Researcher: A histidine sits among acidic residues on a largely helical surface of our target, a DUF3055 domain-containing protein from Brevibacillus. The binder is an antibody Fv.

Target sequence: MTFDYLYDQSENLFSRFITFATEKHRYDLAFFYSQHFDGKSIVLSLQNMRAALLSSEDISHDDSWVRSLEVPQEDVDIVSSFLAKTLSTLFKHDDLD

Starting binder: VH: QVQLLESGAELARPGASVKLSCKASGYILTSYYMQWVRQRPGQGLEWIGAINIKSGFIRYSQKFKGKATLTADTSSSTASMQLSSLASEDSAVYYCARRSDNVAYWGQGTSVTVSS VL: DIQMTQSPSSLSASLGGKVTITCKANQDIVKFLAWYQHKPGKGPRLLIYYASNLASGISSRFSGSGSGRDYSFSISNLEPEDAATYYCLQYLHIKWTFGGGTKLEIK

Backbone model:
Amino acid sequence: MTFDYLYDQSENLFSRFITFATEKHRYDLAFFYSQHFDGKSIVLSLQNMRAALLSSEDISHDDSWVRSLEVPQEDVDIVSSFLAKTLSTLFKHDDLD
Amino acid sequence: QVQLLESGAELARPGASVKLSCKASGYILTSYYMQWVRQRPGQGLEWIGAINIKSGFIRYSQKFKGKATLTADTSSSTASMQLSSLASEDSAVYYCARRSDNVAYWGQGTSVTVSS
Amino acid sequence: DIQMTQSPSSLSASLGGKVTITCKANQDIVKFLAWYQHKPGKGPRLLIYYASNLASGISSRFSGSGSGRDYSFSISNLEPEDAATYYCLQYLHIKWTFGGGTKLEIK
Repeated sequence: MTFDYLYDQSENLFSRFITFATEKHRYDLAFFYSQHFDGKSIVLSLQNMRAALLSSEDISHDDSWVRSLEVPQEDVDIVSSFLAKTLSTLFKHDDLD
Repeated sequence: QVQLLESGAELARPGASVKLSCKASGYILTSYYMQWVRQRPGQGLEWIGAINIKSGFIRYSQKFKGKATLTADTSSSTASMQLSSLASEDSAVYYCARRSDNVAYWGQGTSVTVSS
Repeated sequence: DIQMTQSPSSLSASLGGKVTITCKANQDIVKFLAWYQHKPGKGPRLLIYYASNLASGISSRFSGSGSGRDYSFSISNLEPEDAATYYCLQYLHIKWTFGGGTKLEIK
């Protein structure tokens, strides 16, 4: 049995792991940045293994991530603010040097 | 070219309701949120709320909860706002708007006049 | 909710001059701040986004700066068509907040 590579690249990524809580829920999130993601990051929920590819712009103008990450309706505003702030500052100069 | 086409001017009596509409055309933006804003005579811009015309998710300004009701029809790309229990303070120009980071589209505004 | 305090409420300035307007948020909005121009009978016009970036088709006579809670906006080389009311807008997420506005008159 054989197979052919159609695409095979490797890179070192910066990642960040943040745990926070609201009044009712806990969020354990992992963030991965790659040049392959066109300025976006993978946001992964470690609790349910669901992910979304997001930029801070996506948070400001869209809500598809609510379904993708299974964010309860009561937390949407709080998680929106957290993600917008985190994705806009995630890999600041100090974090990358 | 993206355009936002708002419904025509409304004249209403106190206590009545009106329904304003905003239809998006020429549409290739990735954002589905329609924003609603008003301006009373001599006053600044006030944010009313927003609705995702695809998912139906809604956000309201606390001031406008109970006053404004947002709806959307995904098949026609139309957002609507119903204003209830109208008072003279609701006389204003009402705008719909959409934007991405570097581009914004606004309707020309719908005038609502509430007179006794 | 996020509150925006804009000042001054009005300005009068001469052709060719420069004006500066400020907005302060009650919390860090991480540069998610836009500046709009609004003239009677027209919809608002986006000038600046992300605190300092010019919107598509906007003259470099308009500029913005700031971070955190404190933001400013300037118009240089004032022209007659700059007479308008200017608003800041925070857009950290879907819920918007406008500043109170600044009416600019050109004398």

Modeller: Every structure and binding outcome here is computed, not measured. Numbering is sequential along each chain; H: and L: mark the binder's heavy and light chains, and target residues have no prefix. Each step mutates the incumbent, the best design so far.

Researcher: Weaker or stronger with H:Arg99His + L:Phe32Tyr?

Modeller: Predicted weaker. CDR-H3 loses a fixed positive charge and CDR-L1 gains a hydroxyl, but neither parent nor variant docks convincingly, so contacts cannot say why.

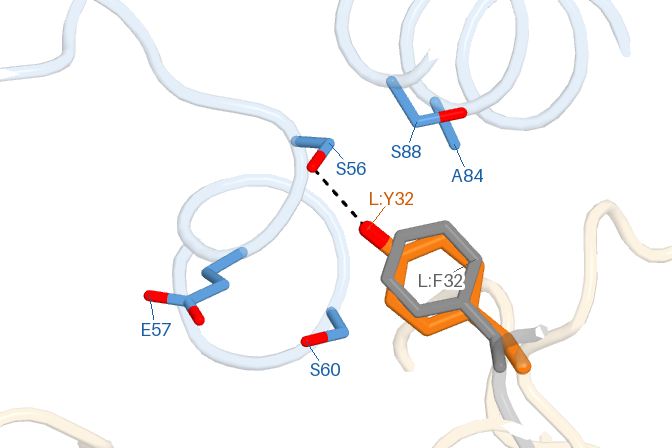
L:Phe32Tyr near Ser56, Ala84 and Ser88, with the old side chain gray, the new one orange and target residues blue. Each close-up shows one of several predicted models, with close polar atoms joined by dashes; the text counts only contacts that most of the models share.

Researcher: What do H:Ser100Ile + L:Tyr50Phe do to binding?

Modeller: It is expected to weaken. Both mutations remove hydroxyls, in CDR-H3 and CDR-L2, and there is still no reliable pose to interpret.

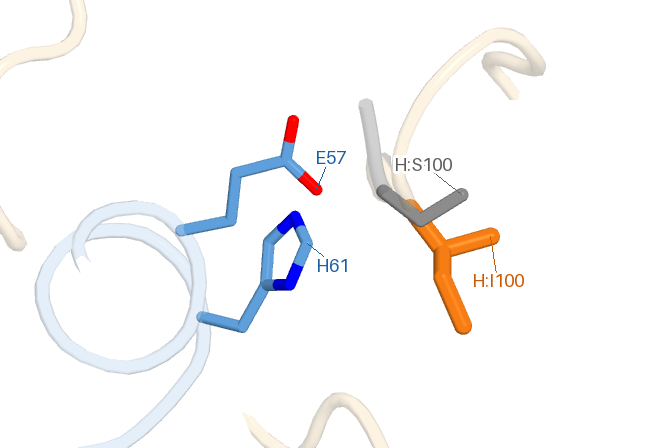
H:Ser100Ile near Glu57 and His61.

Researcher: Is H:Ser31Thr + H:Asp101Gly worth synthesizing for tighter binding?

Modeller: No, it is predicted to bind worse. CDR-H1 gains a methyl and CDR-H3 trades an acid for flexibility, with docking still unresolved.

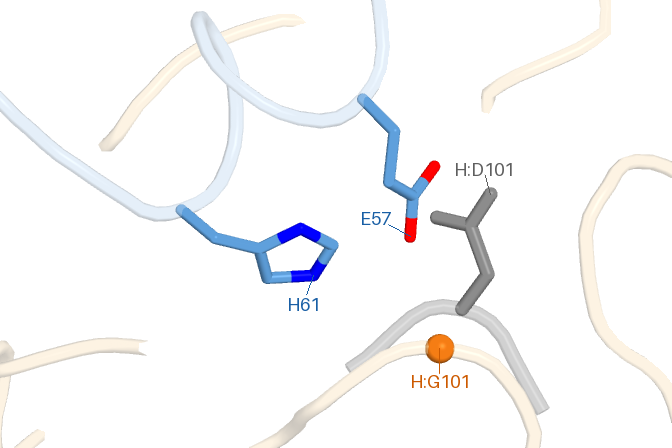
H:Asp101Gly near Glu57 and His61.

Researcher: What's the verdict on H:Asp101Trp + L:His93Tyr?

Modeller: Unfavorable: weaker computed binding. Larger aromatics in CDR-H3 and CDR-L3 produce no dependable pose. The starting design remains the incumbent.

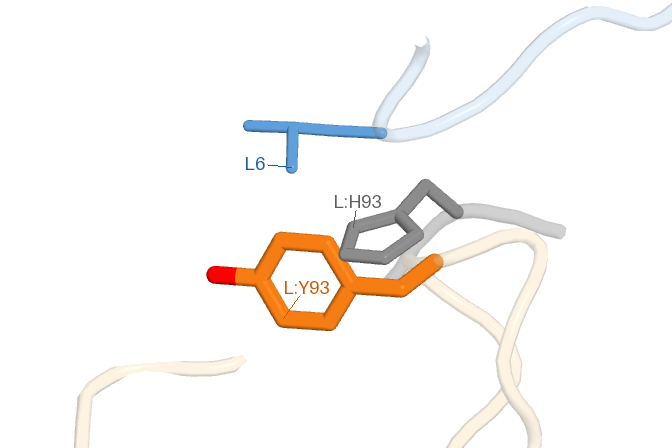
L:His93Tyr near Leu6, with the old binder laid onto the new pose.

Researcher: Does H:Ser100Thr + L:Tyr50Thr make a weaker or stronger partner?

Modeller: Stronger in the prediction, and it becomes the incumbent. A credible pose emerges, although H:Thr100 only grazes Glu57 and His61, and L:Thr50 makes no consistent contact. Branched threonine might steady CDR-H3, but these contacts don't explain the gain, and neither mutation is tested alone.

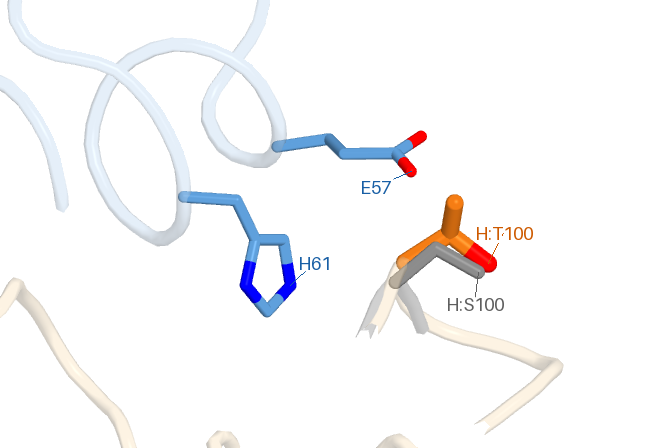
H:Ser100Thr near Glu57 and His61.

Researcher: Is H:Asp101Lys + L:Lys31Asn a poorer binder than the incumbent?

Modeller: Yes, poorer as modelled. H:Asp101 hydrogen-bonds to His61 and, through its backbone, to Glu57. Lysine removes the like-charge pairing with Glu57 but merely packs there, losing those bonds. H:Tyr32 and H:Tyr33 also lose contacts with His61, while L:31 stays off the target. Hydrogen bonding may matter more here than charge matching.

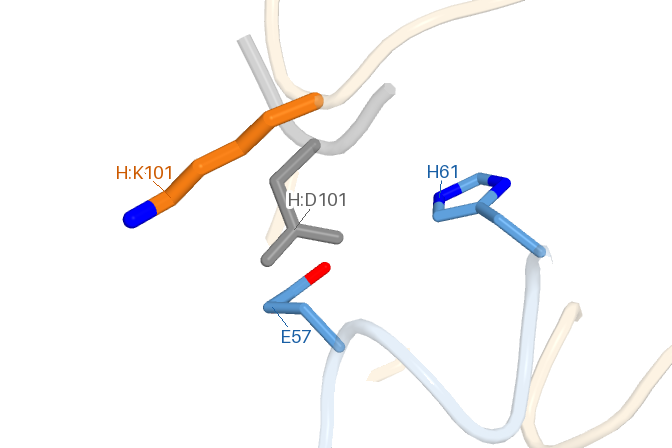
H:Asp101Lys near Glu57 and His61.

Researcher: H:Asp101Lys + L:His93Asn: weaker or stronger?

Modeller: Predicted weaker, with no trustworthy pose. Besides the aspartate, this replaces L:His93, which rests against Ser80 and hydrogen-bonds to Ser81. The shared lysine is a suspect, though it is never isolated.

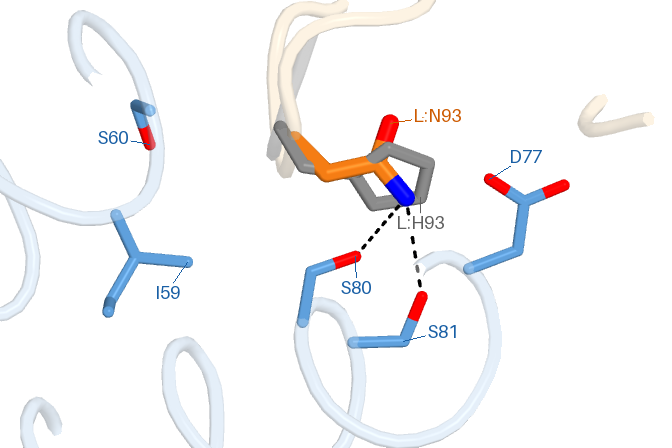
L:His93Asn near Asp77, Ser80 and Ser81.

Researcher: What consequence do H:Asn52Asp + H:Asp101Ile have?

Modeller: Predicted binding falls sharply, and docking becomes uncertain. H:Asn52 in CDR-H2 hydrogen-bonds to Asp62 and Asp63; aspartate would lack its donor group and probably repel both. Isoleucine at H:101 also offers His61 no polar side chain.

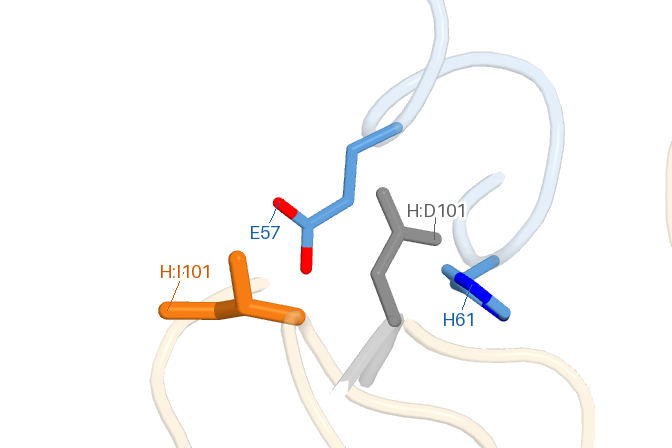
H:Asp101Ile near Glu57 and His61, with the variant laid onto the earlier design's pose.

Researcher: Is H:Tyr33Phe + L:His93Asn worth making?

Modeller: Likely yes: predicted binding is far stronger, and both mutations carry forward. H:Phe33 gives up tyrosine's hydrogen bonds to the Asp62 and Asp63 backbone, but keeps the backbone bond with His61 and packs along all three residues. L:Asn93 only brushes Asp77, Ser80 and Ser81. Elsewhere, H:Phe57 meets Val66 and H:Arg59 hydrogen-bonds to Gln73, while L:Leu92 releases Ser60 and Ala84. The pair may let CDR-H2 seat better.

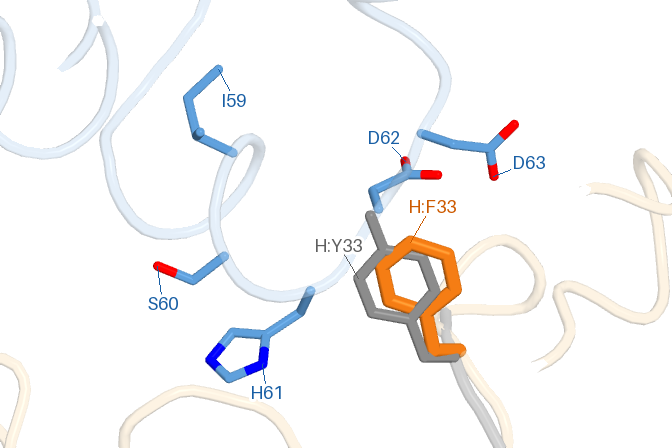
H:Tyr33Phe near Ser60, His61, Asp62 and Asp63.

Researcher: Your verdict on H:Ile58Thr + H:Thr100Ser?

Modeller: Unfavorable, with weaker binding expected. H:Thr58 in CDR-H2 skims Gln73, where isoleucine had no lasting contact, and H:Ser100 skims His61 but no longer Glu57. Despite new bonds to Ser60 and His61, H:Tyr32 comes off His61 and Asp62, and H:Ser31 loses Asp62. The missing methyl at H:100 could matter indirectly.

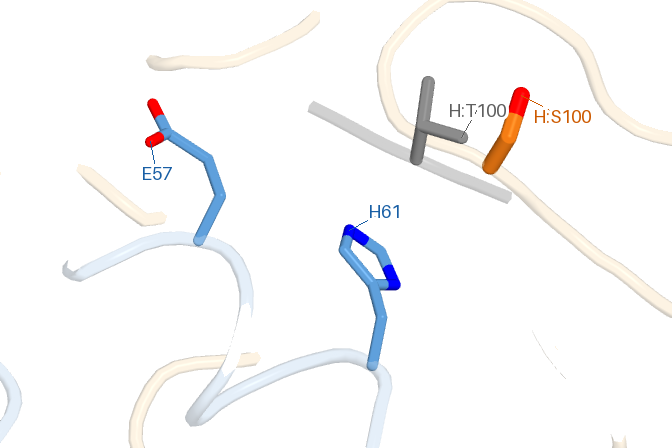
H:Thr100Ser near Glu57 and His61.

Researcher: Is H:Phe33Tyr + H:Arg59Asn a weaker or stronger partner?

Modeller: Much weaker by prediction, without a settled pose. H:Arg59 bonds to Gln73, lies on Val76 and forms a salt bridge with Asp77; asparagine lacks its reach and charge. An earlier incumbent docks with H:Tyr33, so I suspect the arginine's loss, although both mutations may contribute.

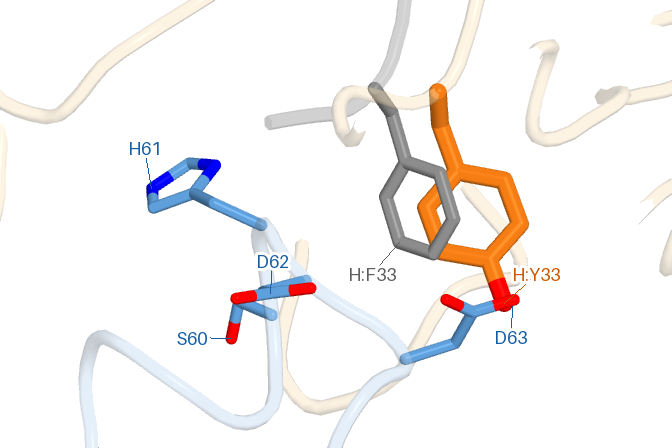
H:Phe33Tyr near Ser60, His61, Asp62 and Asp63.

Researcher: Is H:Asn52His + L:Asn93Ile poorer than the incumbent?

Modeller: Yes, far poorer in the model, and no longer reliably docked. A histidine ring may not reproduce asparagine's bonding to Asp62 and Asp63, while isoleucine brings a hydrophobic group toward polar Asp77, Ser80 and Ser81.

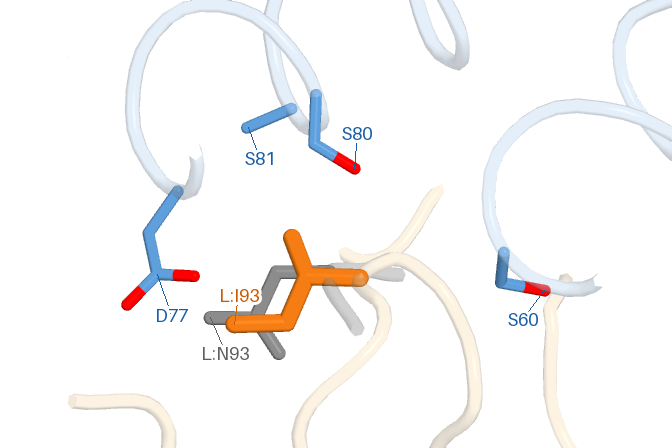
L:Asn93Ile near Asp77, Ser80 and Ser81.

Researcher: Weaker or stronger with H:Phe33Gln + H:Asn52Gln?

Modeller: Predicted much weaker, with no clear pose. H:33 loses the ring lying along His61, Asp62 and Asp63. H:Gln52 keeps an amide, but its extra methylene may misplace it against those aspartates.

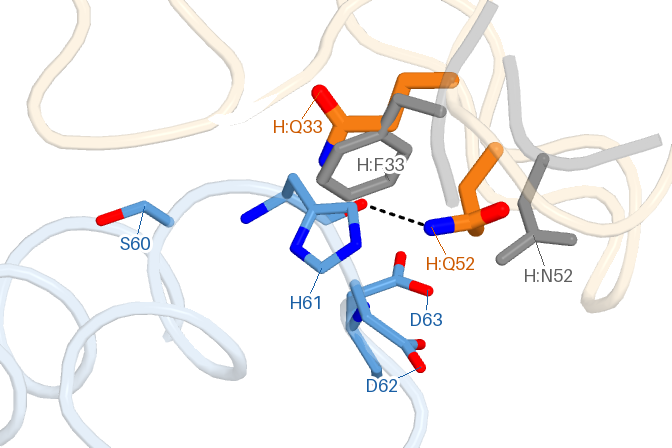
H:Phe33Gln + H:Asn52Gln near His61, Asp62 and Asp63.

Researcher: How do H:Tyr32Leu + H:Ser55Lys affect binding?

Modeller: Computed binding drops steeply and the pose is unresolved. H:Tyr32 covers Glu57, His61 and Asp62, and H:Ser55 in CDR-H2 hydrogen-bonds to Asp63. Leucine lacks the flat ring, and lysine, though complementary in charge, may be too long to replace serine.

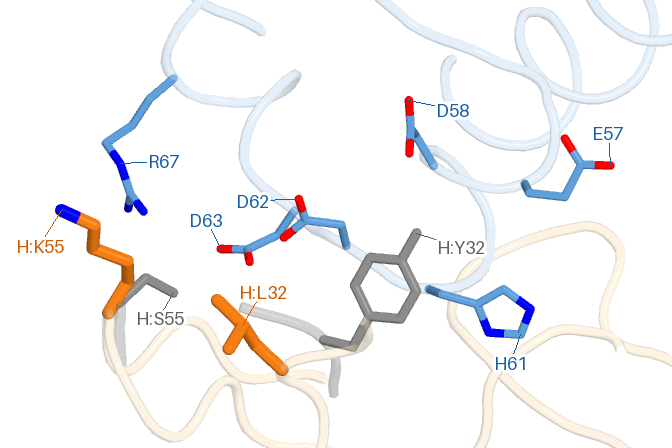
H:Tyr32Leu + H:Ser55Lys near Glu57, His61, Asp62 and Asp63.

Researcher: Would H:Phe33Pro + H:Arg59Ile be worth synthesizing?

Modeller: No, weaker binding is predicted. Proline, which has no backbone NH, loses the bond with His61 and keeps only its packing there. Isoleucine just brushes Gln73, without the Asp77 salt bridge. The pose shifts: H:Ser31 and H:Tyr32 lose contacts, and L:Asp1, L:Ile2 and L:Gln27 approach Asp77, bringing like charges together.

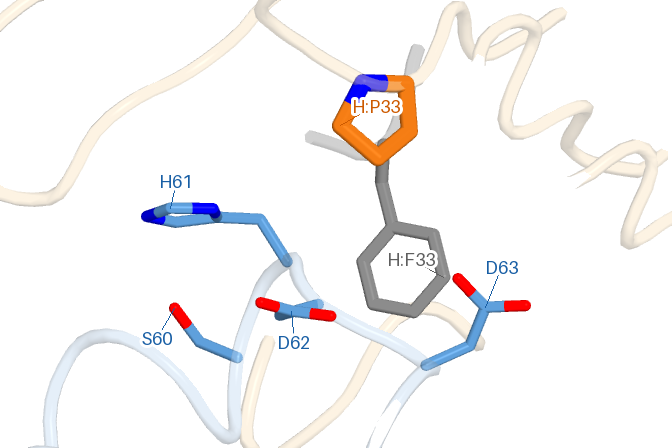
H:Phe33Pro near Ser60, His61, Asp62 and Asp63.

Researcher: And the verdict on H:Asn52Tyr + L:Tyr91Phe?

Modeller: Strongly unfavorable as predicted, with no convincing pose. Tyrosine may crowd Asp62 and Asp63, while L:91, the CDR-L3 ring against Ser60 and His61, loses its hydroxyl. Every H:Asn52 replacement tried unsettles docking, though always alongside another mutation.

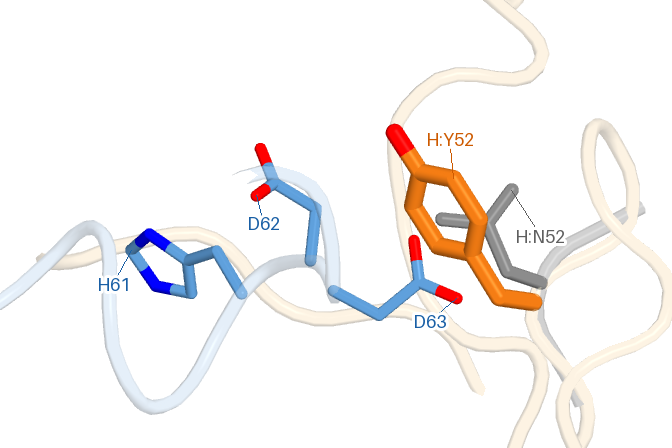
H:Asn52Tyr near His61, Asp62 and Asp63.

Researcher: Weaker or stronger as a partner: H:Ser31Gly + H:Tyr32Phe?

Modeller: Weaker, the model suggests. Serine's hydrogen bond to Asp62 and tyrosine's broad packing give way to glancing contacts with His61. H:Phe33 loses its backbone bond with His61 and H:Arg59 its bond to the Gln73 backbone, although L:Tyr91 gains one to Ser60. The hydroxyls may help hold CDR-H1 in place.

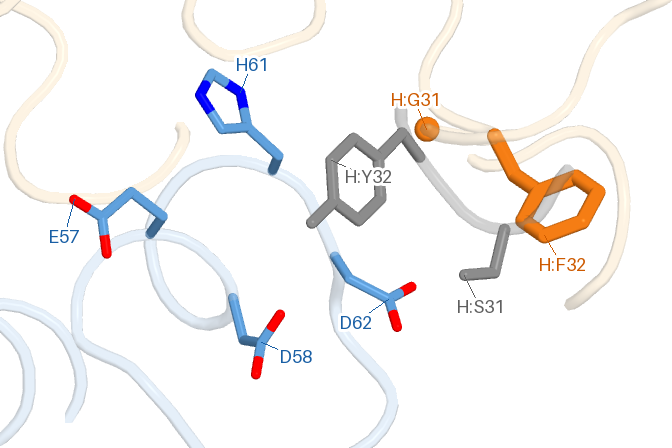
H:Ser31Gly + H:Tyr32Phe near Glu57, His61 and Asp62.

Researcher: Is L:Val30Ala + L:Thr50Tyr poorer than the incumbent?

Modeller: No, it is predicted to bind better, and both mutations are kept. L:Ala30 in CDR-L1 packs on Lys85 as valine did. The restored L:Tyr50 reaches Ser88 for packing and a hydrogen bond, which threonine did not. H:Tyr32 gains a bond to Glu57, and the H:Thr100 and H:Asp101 backbones bond to His61, though H:Arg59 loses a Gln73 bond and L:Lys95 its packing on Asp77. Tyrosine's reach plausibly helps, but alanine's share is unknown.

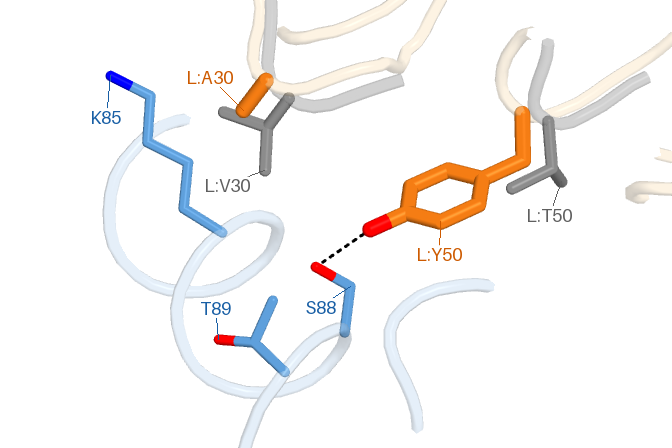
L:Val30Ala + L:Thr50Tyr near Lys85, Ser88 and Thr89.

Researcher: Which design is best overall?

Modeller: That one, with a confident interface and far stronger predicted binding than the start. It carries H:Tyr33Phe + H:Ser100Thr + L:Val30Ala + L:His93Asn.

Final binder: VH: QVQLLESGAELARPGASVKLSCKASGYILTSYFMQWVRQRPGQGLEWIGAINIKSGFIRYSQKFKGKATLTADTSSSTASMQLSSLASEDSAVYYCARRTDNVAYWGQGTSVTVSS VL: DIQMTQSPSSLSASLGGKVTITCKANQDIAKFLAWYQHKPGKGPRLLIYYASNLASGISSRFSGSGSGRDYSFSISNLEPEDAATYYCLQYLNIKWTFGGGTKLEIK

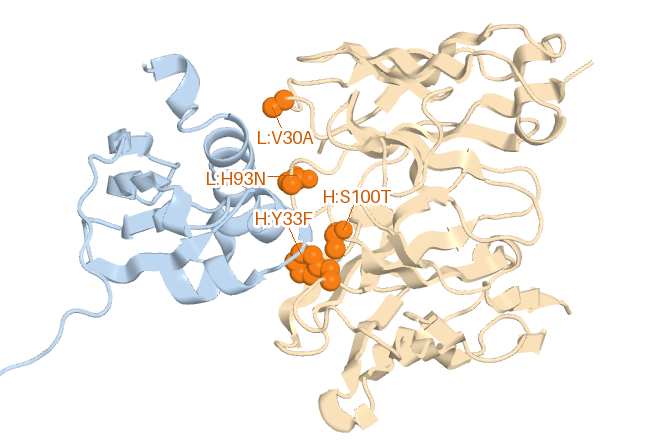
The final complex, with the target pale blue, the binder pale orange and side chains that differ from the start as orange spheres.

Researcher: What does this target want from a binder?

Modeller: The predictions favor surrounding His61 with rings at H:Tyr32, H:Phe33 and L:Tyr91, packing from H:Arg99, and hydrogen bonds from H:Thr100 and H:Asp101. Asp62 and Asp63 suit compact neutral donors, H:Asn52 and H:Ser55, with H:Phe57 against Asp63. Asp77 suits long positive side chains, H:Arg59 and L:Lys95. The helix from Ser80 to Ser88 takes nonpolar packing from L:Ala30, L:Phe32, L:Leu92 and L:Ile94, plus the L:Tyr50 hydrogen bond.

They disfavor acid or extra bulk at H:52, losing the rings at H:32 and H:33, short neutral residues at H:59, and replacing H:Asp101, even with a lysine that looks suited to Glu57. Because the mutations come in pairs, each preference remains an inference.